How a nanobody meets a SpoIIAA-like protein, one mutant at a time

What is the target? It is a SpoIIAA-like protein from Methylomagnum ishizawai, perhaps one domain of it, and the binder is a nanobody. The structures and the outcomes told here are both computed; nobody has measured them in a laboratory. Each mutant is compared with the parent, the best design so far, and takes its place only if it is predicted to be better.

Target sequence: MWRVTYHSDNGVVEAVFGGELTPDELRTAVEATLEAARRHANFLVLADCLELRGGHSLFDLYALVDFLEASGIPPNFKEALLMPGAGREWFEGVEFWETACLNRGLAVRIFSDRAAALAWLLE
Starting nanobody sequence: QVQLQESGGGLVQAGGSLRLSCAASGSSFSDIIWGWYRQAPGKQRELVAVILNDIESYADSVKGRFTISRDNAKNTVYLQMDSLRPEDTAVYYCNAPPIRSPDPPYWGQGTQVTVSS

Computed backbone of the complex, before any changes:
Amino acid sequence: MWRVTYHSDNGVVEAVFGGELTPDELRTAVEATLEAARRHANFLVLADCLELRGGHSLFDLYALVDFLEASGIPPNFKEALLMPGAGREWFEGVEFWETACLNRGLAVRIFSDRAAALAWLLE
Amino acid sequence: QVQLQESGGGLVQAGGSLRLSCAASGSSFSDIIWGWYRQAPGKQRELVAVILNDIESYADSVKGRFTISRDNAKNTVYLQMDSLRPEDTAVYYCNAPPIRSPDPPYWGQGTQVTVSS
């Protein structure tokens, strides 16, 4: 499942992903995240992937990066991706997403600590 | 900046095979995701397959028939297409985004694949 929340106290859009998401669910969640960012004119995104387990392929992630890039991402976009720390099971798609975004020059970075993620977003 | 050139297309009967090549020049290949795309007449360009190092992933329409691969010594990415169908008829493009750049990727002329019944 997924949900999107805007935190007016720090201007961060938080997207939470849990369990398995189909490609259509993932696209809808990412679109809702960007809509929240546009609505509030703030492109600082915290993507909480701690409970994300899959439901889509690496092909689906790459097609989604293509789609998002074509829709227009502003240069001040930043995304922190939360994933489990060492020794816990995690979805490999999170690292693939970081790589795909970095290849496109997007400011995306993985963290295992929420406070560190927020500190980086708010620098 | 990476410069890409597609080759290996042609006319083939249904059930046949083709091997497409994508020669790259310029930047290093490490940590670059390579994609093969196709554009059929009257349709939008669509992703067919991706590769990052040894990890491959495919569109459902081509799974089990197409294989993406890379040869780092030759700076070349390949698409082996087996059991071709008329619906695979398209211009095929390879692509990789520019490393550490927001610039859009360069699209070449592609290579035409025509599958006759």

Where does the nanobody sit? Numbers run straight along each chain, not by an antibody scheme. The target's site is mostly helical: L58, F59, Y62, A63 and D66 on one side, E92, F96, T99, A100, N103 and R104 on the other, with S57 in a loop. In the starting model, the binder's I33 (CDR1), L47 (framework) and V50, L52, I55 and A59 (CDR2) pack against this surface. Binder Y37 hydrogen-bonds to target D66, S57 to the backbone of target F59, and P97 in CDR3 rests on target N103 and R104.

Could I32->N in CDR1 with Y58->W in CDR2 weaken the interaction with the target? Yes, it likely weakens it, by a large margin, so the parent stays. Before the change, I32 only grazes target N103 and Y58 only grazes target F59. The mutant's complex can't be modelled with confidence, so its new contacts can't be read. Such slight contacts don't explain so large a drop, and the two replacements can't be told apart.

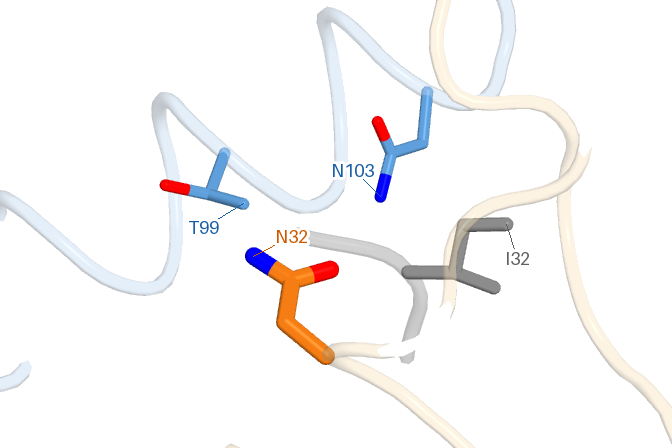
Binder I32->N, old side chain in gray and new one in orange, with target residues T99 and N103 in blue. The close-ups each come from a single predicted structure, whose polar contacts are dashed; the text follows the consensus of the predictions, so the two can differ.

In which direction do D31->Q in CDR1 and V50->T and L52->F in CDR2 push binding? Downward, by prediction, and the parent is kept. V50 packs on target Y62, while T50 leans on L58 instead. L52 packs on F96 and T99; F52 moves to E95 and F96. The binding pose shifts, and the backbone hydrogen bonds from D31 and I33 to target N103 disappear, as does Y37's bond to D66. Perhaps threonine, being more polar than valine, suits this greasy patch less well.

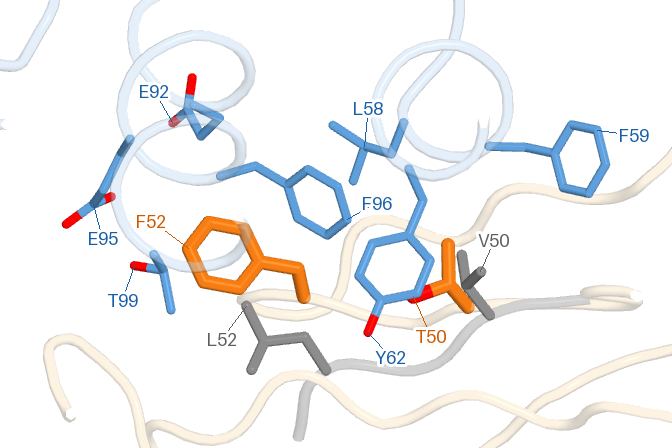
Binder L52->F and V50->T, with target residues L58, F59, Y62, E92, E95, F96 and T99.

Is binding to the target diminished in the mutant with P98->E, I99->L and P105->L, all in CDR3? No; it is predicted to be enhanced, and this mutant becomes the parent. E98 just grazes target T99, but L99 now packs on E95 and L105 on N103, where the old residues did little. The pose shifts: N53 gains a hydrogen bond to target E92, and V50 reaches L58, while I33 loses several contacts. Leucine's longer nonpolar side chain may help at 105, though the three replacements come together.

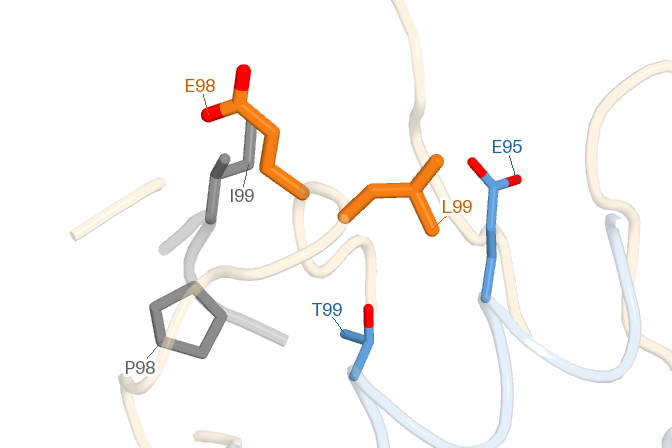
Binder I99->L and P98->E, with target residues E95 and T99.

Statement: L99->Y, P102->L and L105->I, all in CDR3, would impair recognition of the target. True? Not true; recognition is expected to stay about steady, and the parent remains. Y99 and I105 give up the packing of the leucines on E95 and N103, whereas L102 newly packs on target P75 and G105. In the shifted pose I33 regains Y62 and A100, but N53 loses its bond to E92. The gains may simply offset the losses.

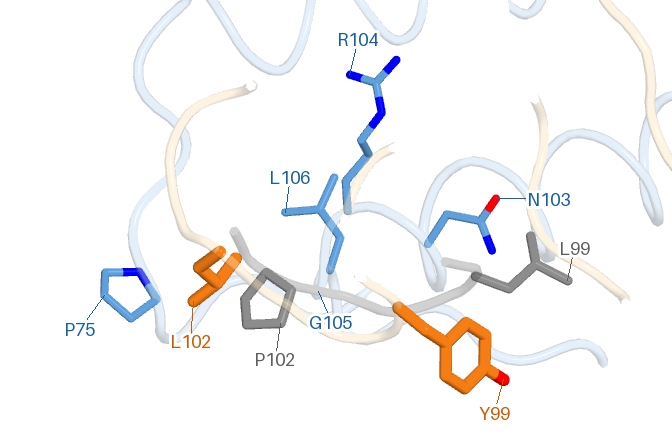
Binder P102->L and L99->Y, with target residues P75, N103, R104, G105 and L106.

Would you expect V50->G and S57->Q in CDR2, with D103->L in CDR3, to help this binder engage the target? No, the mutant should hinder engagement badly, and it is dropped. In the parent, V50 packs on target L58, S57 on L58 and F59, and D103's backbone hydrogen-bonds to target N103. No trustworthy pose emerges for the mutant. Glycine has no side chain to fill V50's place, which may contribute, but the three replacements aren't separated.

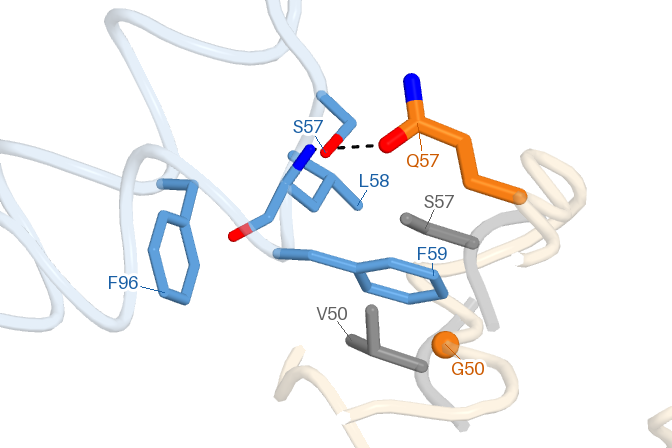
Binder S57->Q and V50->G, with target residues S57, L58, F59 and F96.

Could L52->I and Y58->W in CDR2, with P102->M in CDR3, weaken the interaction? Yes, very much so by prediction, and the parent holds its place. Yet the contacts look respectable: L52 packs on target E92, and I52 trades that for L58 and F96; W58 grazes F59 just as Y58 does; M102 packs on target L102 and G105, where P102 had only slight contact. Nothing in this list accounts for the size of the loss.

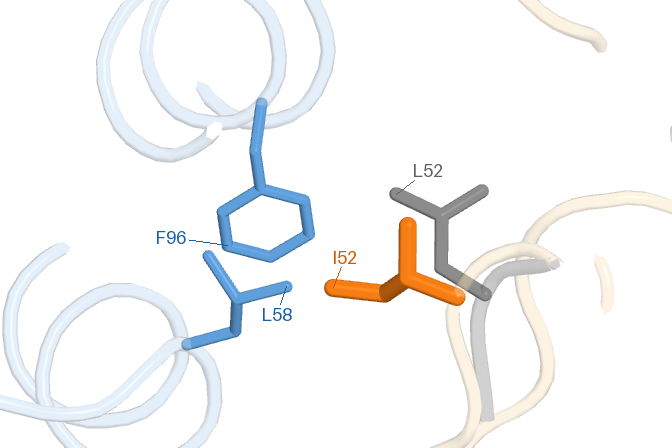
Binder L52->I, with target residues L58 and F96.

In which direction do S57->G in CDR2 and L99->R and S101->Y in CDR3 push binding? Downward, and far, according to the model; the parent is unchanged. G57 keeps only a light touch on F59, R99 finds no lasting partner in place of E95, and Y101 loses the backbone hydrogen bond that S101 makes to target N103. The pose moves, and binder R100 loses its salt bridge with target E98. Charged arginine may be a poor stand-in for leucine's nonpolar packing.

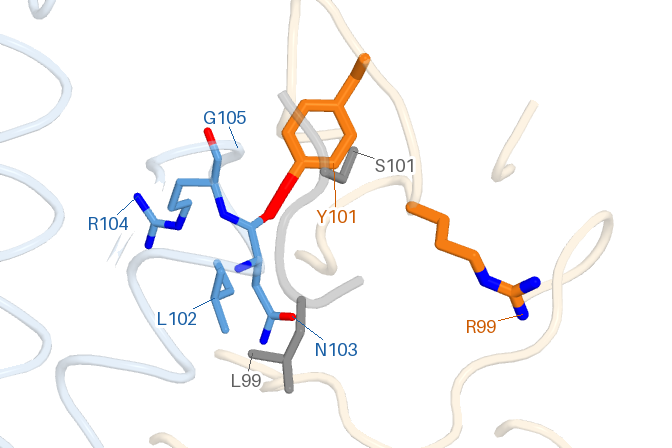
Binder S101->Y and L99->R, with target residues L102, N103, R104 and G105.

Is binding to the target diminished in the mutant with E98->S, L99->R and P102->T, all in CDR3? Yes, it is predicted to be diminished, and the parent stays. S98 gains a backbone hydrogen bond to target N103, but R99 only skims E98, T99, L102 and N103 instead of packing on E95, and T102 has no lasting contact. R100 again loses its salt bridge with target E98, and N53 its bond to E92. Losing that pairing of opposite charges is a plausible part of the cost.

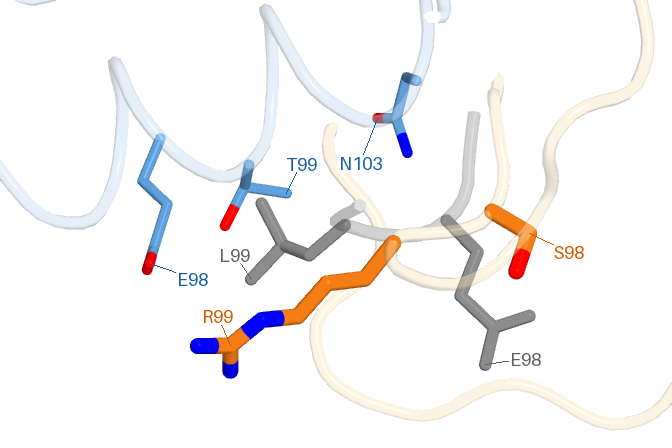
Binder L99->R and E98->S, with target residues E98, T99 and N103.

Statement: N53->D and S57->K in CDR2, with R100->F in CDR3, would impair recognition of the target. True? True, recognition would be severely impaired, by prediction, and the parent is retained. In the parent, N53 hydrogen-bonds to target E92, S57 packs on L58 and F59, and R100 pairs with target E98. The mutant has no reliable pose. D53 would bring a negative charge towards the already negative E92, which may be one source of trouble among the three replacements.

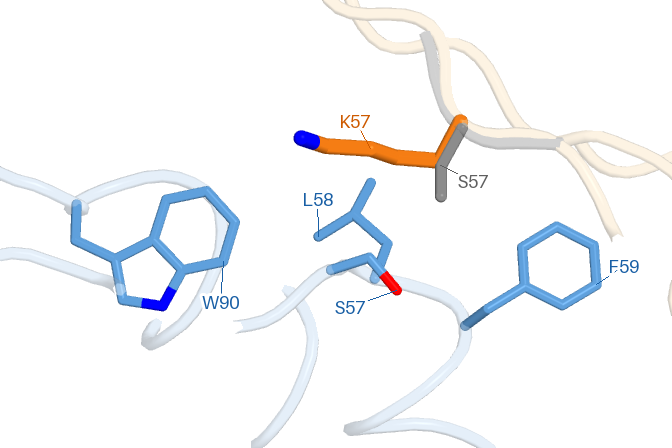
Binder S57->K, with target residues S57, L58, F59 and W90.

Would you expect L52->I, N53->S and Y58->D, all in CDR2, to help this binder engage the target? No, they should hinder it strongly, and the parent is kept. L52 and N53 both sit against target E92 in the parent, with N53 hydrogen-bonding to it, and Y58 brushes F59. The mutant can't be placed with confidence. Serine is shorter than asparagine and may not reach E92, but no single replacement can be blamed.

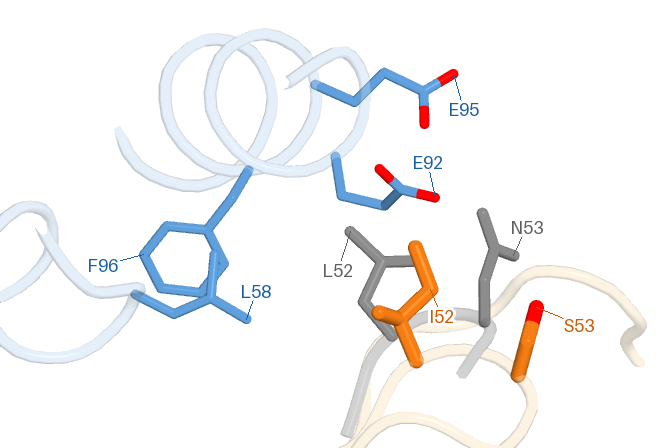
Binder L52->I and N53->S, with target residues L58, E92, E95 and F96.

Could I55->E and S57->G in CDR2, with R100->Y in CDR3, weaken the interaction? Unlikely; it should stay similar, so the parent remains in place. E55 still packs on L58 and adds a hydrogen bond to its backbone, while G57 only grazes F59. Y100 gives up the salt bridge with target E98 but hydrogen-bonds to E95 and packs on it. Y37 also regains its bond to D66. These new polar contacts may make up for the lost charge pair.

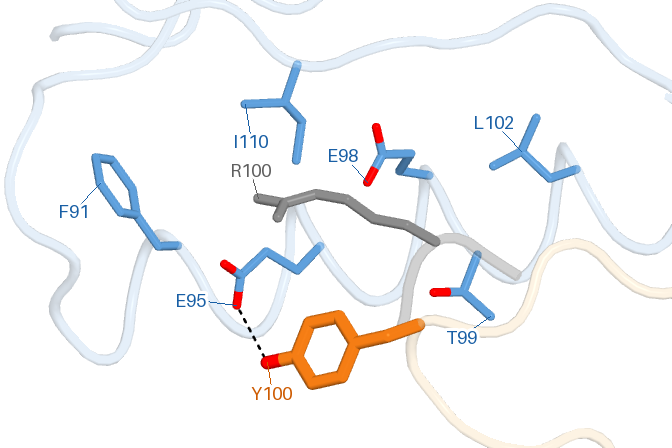
Binder R100->Y, with target residues F91, E95, E98, T99, L102 and I110.

In which direction do V50->I and Y58->Q in CDR2, with P97->V in CDR3, push binding? Downward, by prediction, and the parent stays. I50 keeps V50's packing on L58 and adds F96; Q58 and V97 make the same faint contacts as the residues they replace. Y37 gains a hydrogen bond to Y62, while S57 loses its packing on L58. That one loss is a thin explanation, and the cause remains open.

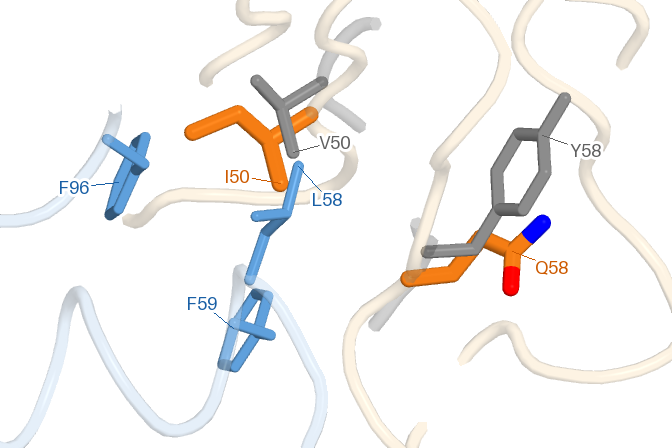
Binder V50->I and Y58->Q, with target residues L58, F59 and F96.

Is binding to the target diminished in the mutant with S57->G in CDR2 and S101->P and P102->I in CDR3? Yes, greatly diminished in the prediction, so the parent carries on. G57 loses most of S57's packing, I102 merely grazes target E69, and P101 lacks the backbone hydrogen bond that S101 makes to target N103. I33 recovers contacts in the shifted pose, but V50 and N53 lose theirs. Proline's backbone has less capacity for hydrogen bonding than serine's, which may matter here.

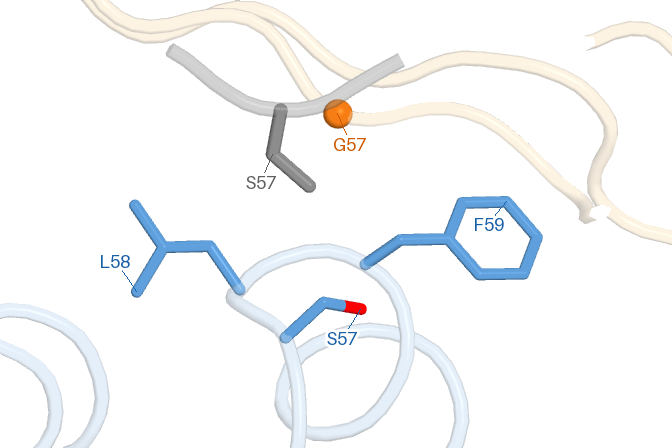
Binder S57->G, with target residues S57, L58 and F59.

Statement: P97->D and P104->G, both in CDR3, would impair recognition of the target. True? Not true; recognition is predicted to improve, and this mutant becomes the parent. P97 only grazes T99 and N103, whereas D97 hydrogen-bonds to Y62 and N103 and forms a salt bridge with target R104. G104 adds a backbone hydrogen bond to N103, and Y37 regains D66. N53 loses its bond to E92, and L99 its packing on E95. Aspartate's negative charge suits the positive R104, a likely reason, though P104->G isn't tested apart.

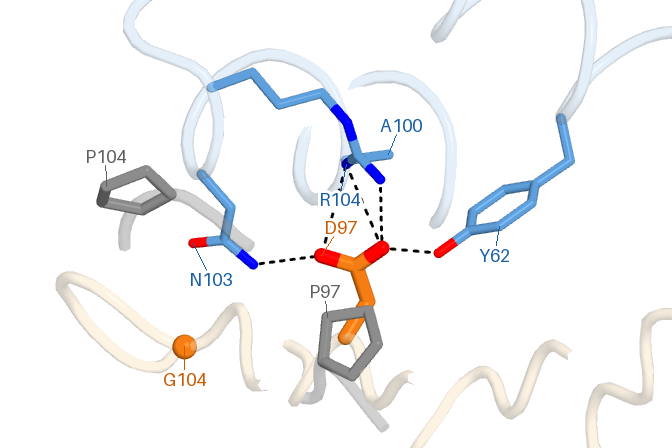
Binder P97->D and P104->G, with target residues Y62, A100, N103 and R104.

Would you expect S28->I in CDR1, with P102->G and D103->G in CDR3, to help this binder engage the target? Yes, it should help, and the mutant becomes the parent. The contacts hardly say why. Positions 28 and 102 have no lasting contact before or after, and 103 grazes target N103 in both. D97 now also packs on A100, but G104 loses its backbone hydrogen bond to N103. The benefit belongs to the set of three.

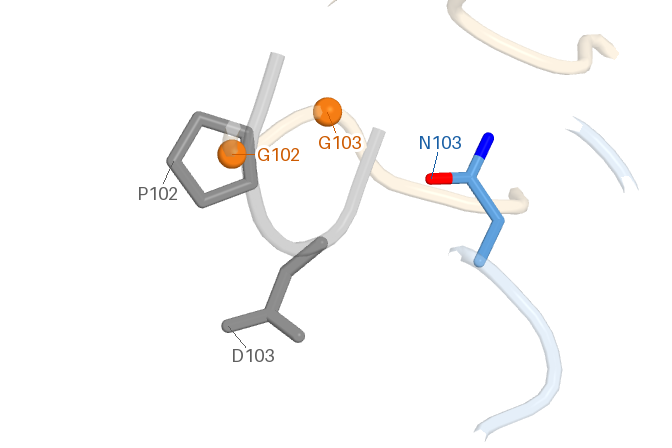
Binder D103->G and P102->G, with target residue N103.

Could I32->T in CDR1, with E98->L and R100->Y in CDR3, weaken the interaction? Unlikely; it should stay about the same, and the parent is kept. Position 32 has no lasting contact either way, and Y100 grazes T99 much as R100 does. L98 retains the hydrogen bond to target N103, which comes from the backbone. That may be why swapping a charged side chain for a nonpolar one costs so little here.

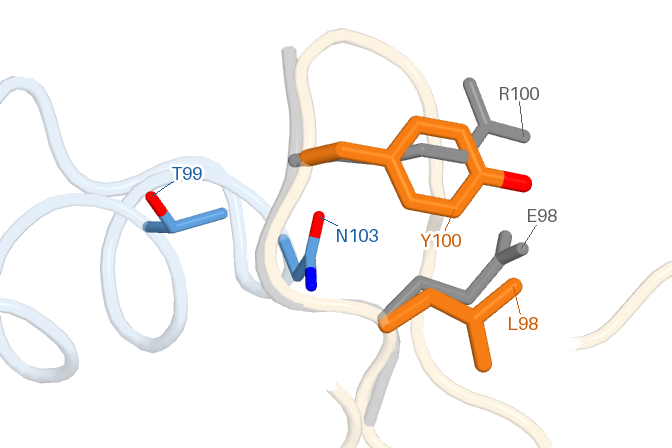
Binder E98->L and R100->Y, with target residues T99 and N103.

In which direction do S57->I and Y58->W in CDR2, with G103->N in CDR3, push binding? Sharply downward, by prediction, and the parent stands. Binder S57 hydrogen-bonds to target S57 and to the backbone of target F59; I57 still packs on L58 and F59 but loses both bonds. W58 only grazes F59, as before. N103 of the binder gains a backbone hydrogen bond to target N103, and R100 a salt bridge with E95, yet the outcome is poor. Isoleucine's side chain can't hydrogen-bond, which may be part of the reason.

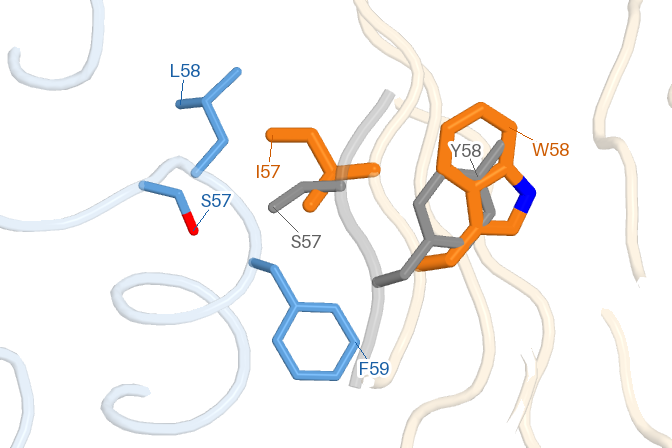
Binder S57->I and Y58->W, with target residues S57, L58 and F59.

Which design is the best overall? It is the mutant that brought in S28->I, P102->G and D103->G on top of the earlier gains, and it is predicted to be far better than the start.

Best design sequence: QVQLQESGGGLVQAGGSLRLSCAASGSIFSDIIWGWYRQAPGKQRELVAVILNDIESYADSVKGRFTISRDNAKNTVYLQMDSLRPEDTAVYYCNADELRSGGGLYWGQGTQVTVSS

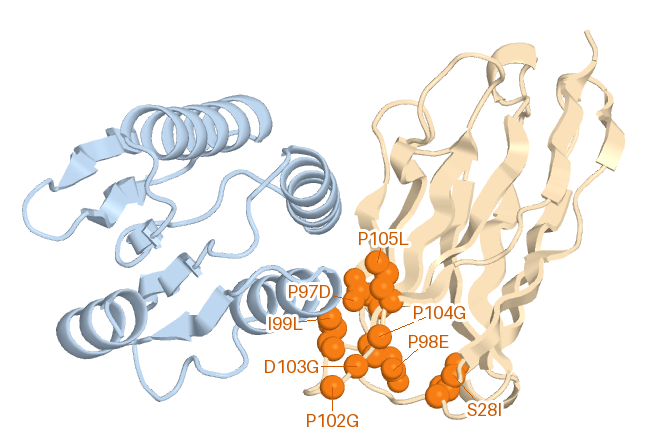
The whole complex, target in pale blue and binder in pale orange, with side chains that differ from the start as orange spheres.

What, then, does this target want from a binder? The predictions favor a nonpolar patch from I33, L47, V50, I55 and A59 against L58, F59, Y62 and F96, with Y37 both packing and hydrogen-bonding to D66. At 50, valine is the safest choice: threonine, glycine and isoleucine all appear in weaker mutants, though never alone. At 52, leucine is likewise favored over phenylalanine and isoleucine.

At 57, a small side chain that can hydrogen-bond fits best. Glutamine, lysine and isoleucine each come with large losses; glycine does so twice but is tolerated once, so it isn't always ruinous. Y58 is best left alone, since every mutant that changes it falls, even though its contacts are slight. N53 also looks worth keeping, although the best design no longer shows its bond to E92.

In CDR3, the clearest chemical lesson is an acid at 97, facing R104, N103 and Y62. Leucine suits 99, where tyrosine is tolerated and arginine accompanies losses. Position 98 seems to work mainly through its backbone in the best design, and 100 accepts tyrosine but not clearly phenylalanine. Glycines at 102, 103 and 104 belong to the improved sets, for reasons the contacts leave unclear, and S101 is better not changed to tyrosine or proline. Above all, the predictions advise against bulk or charge at 57 and against a second negative charge near E92. Most of these lessons come from replacements made together, so each deserves testing on its own.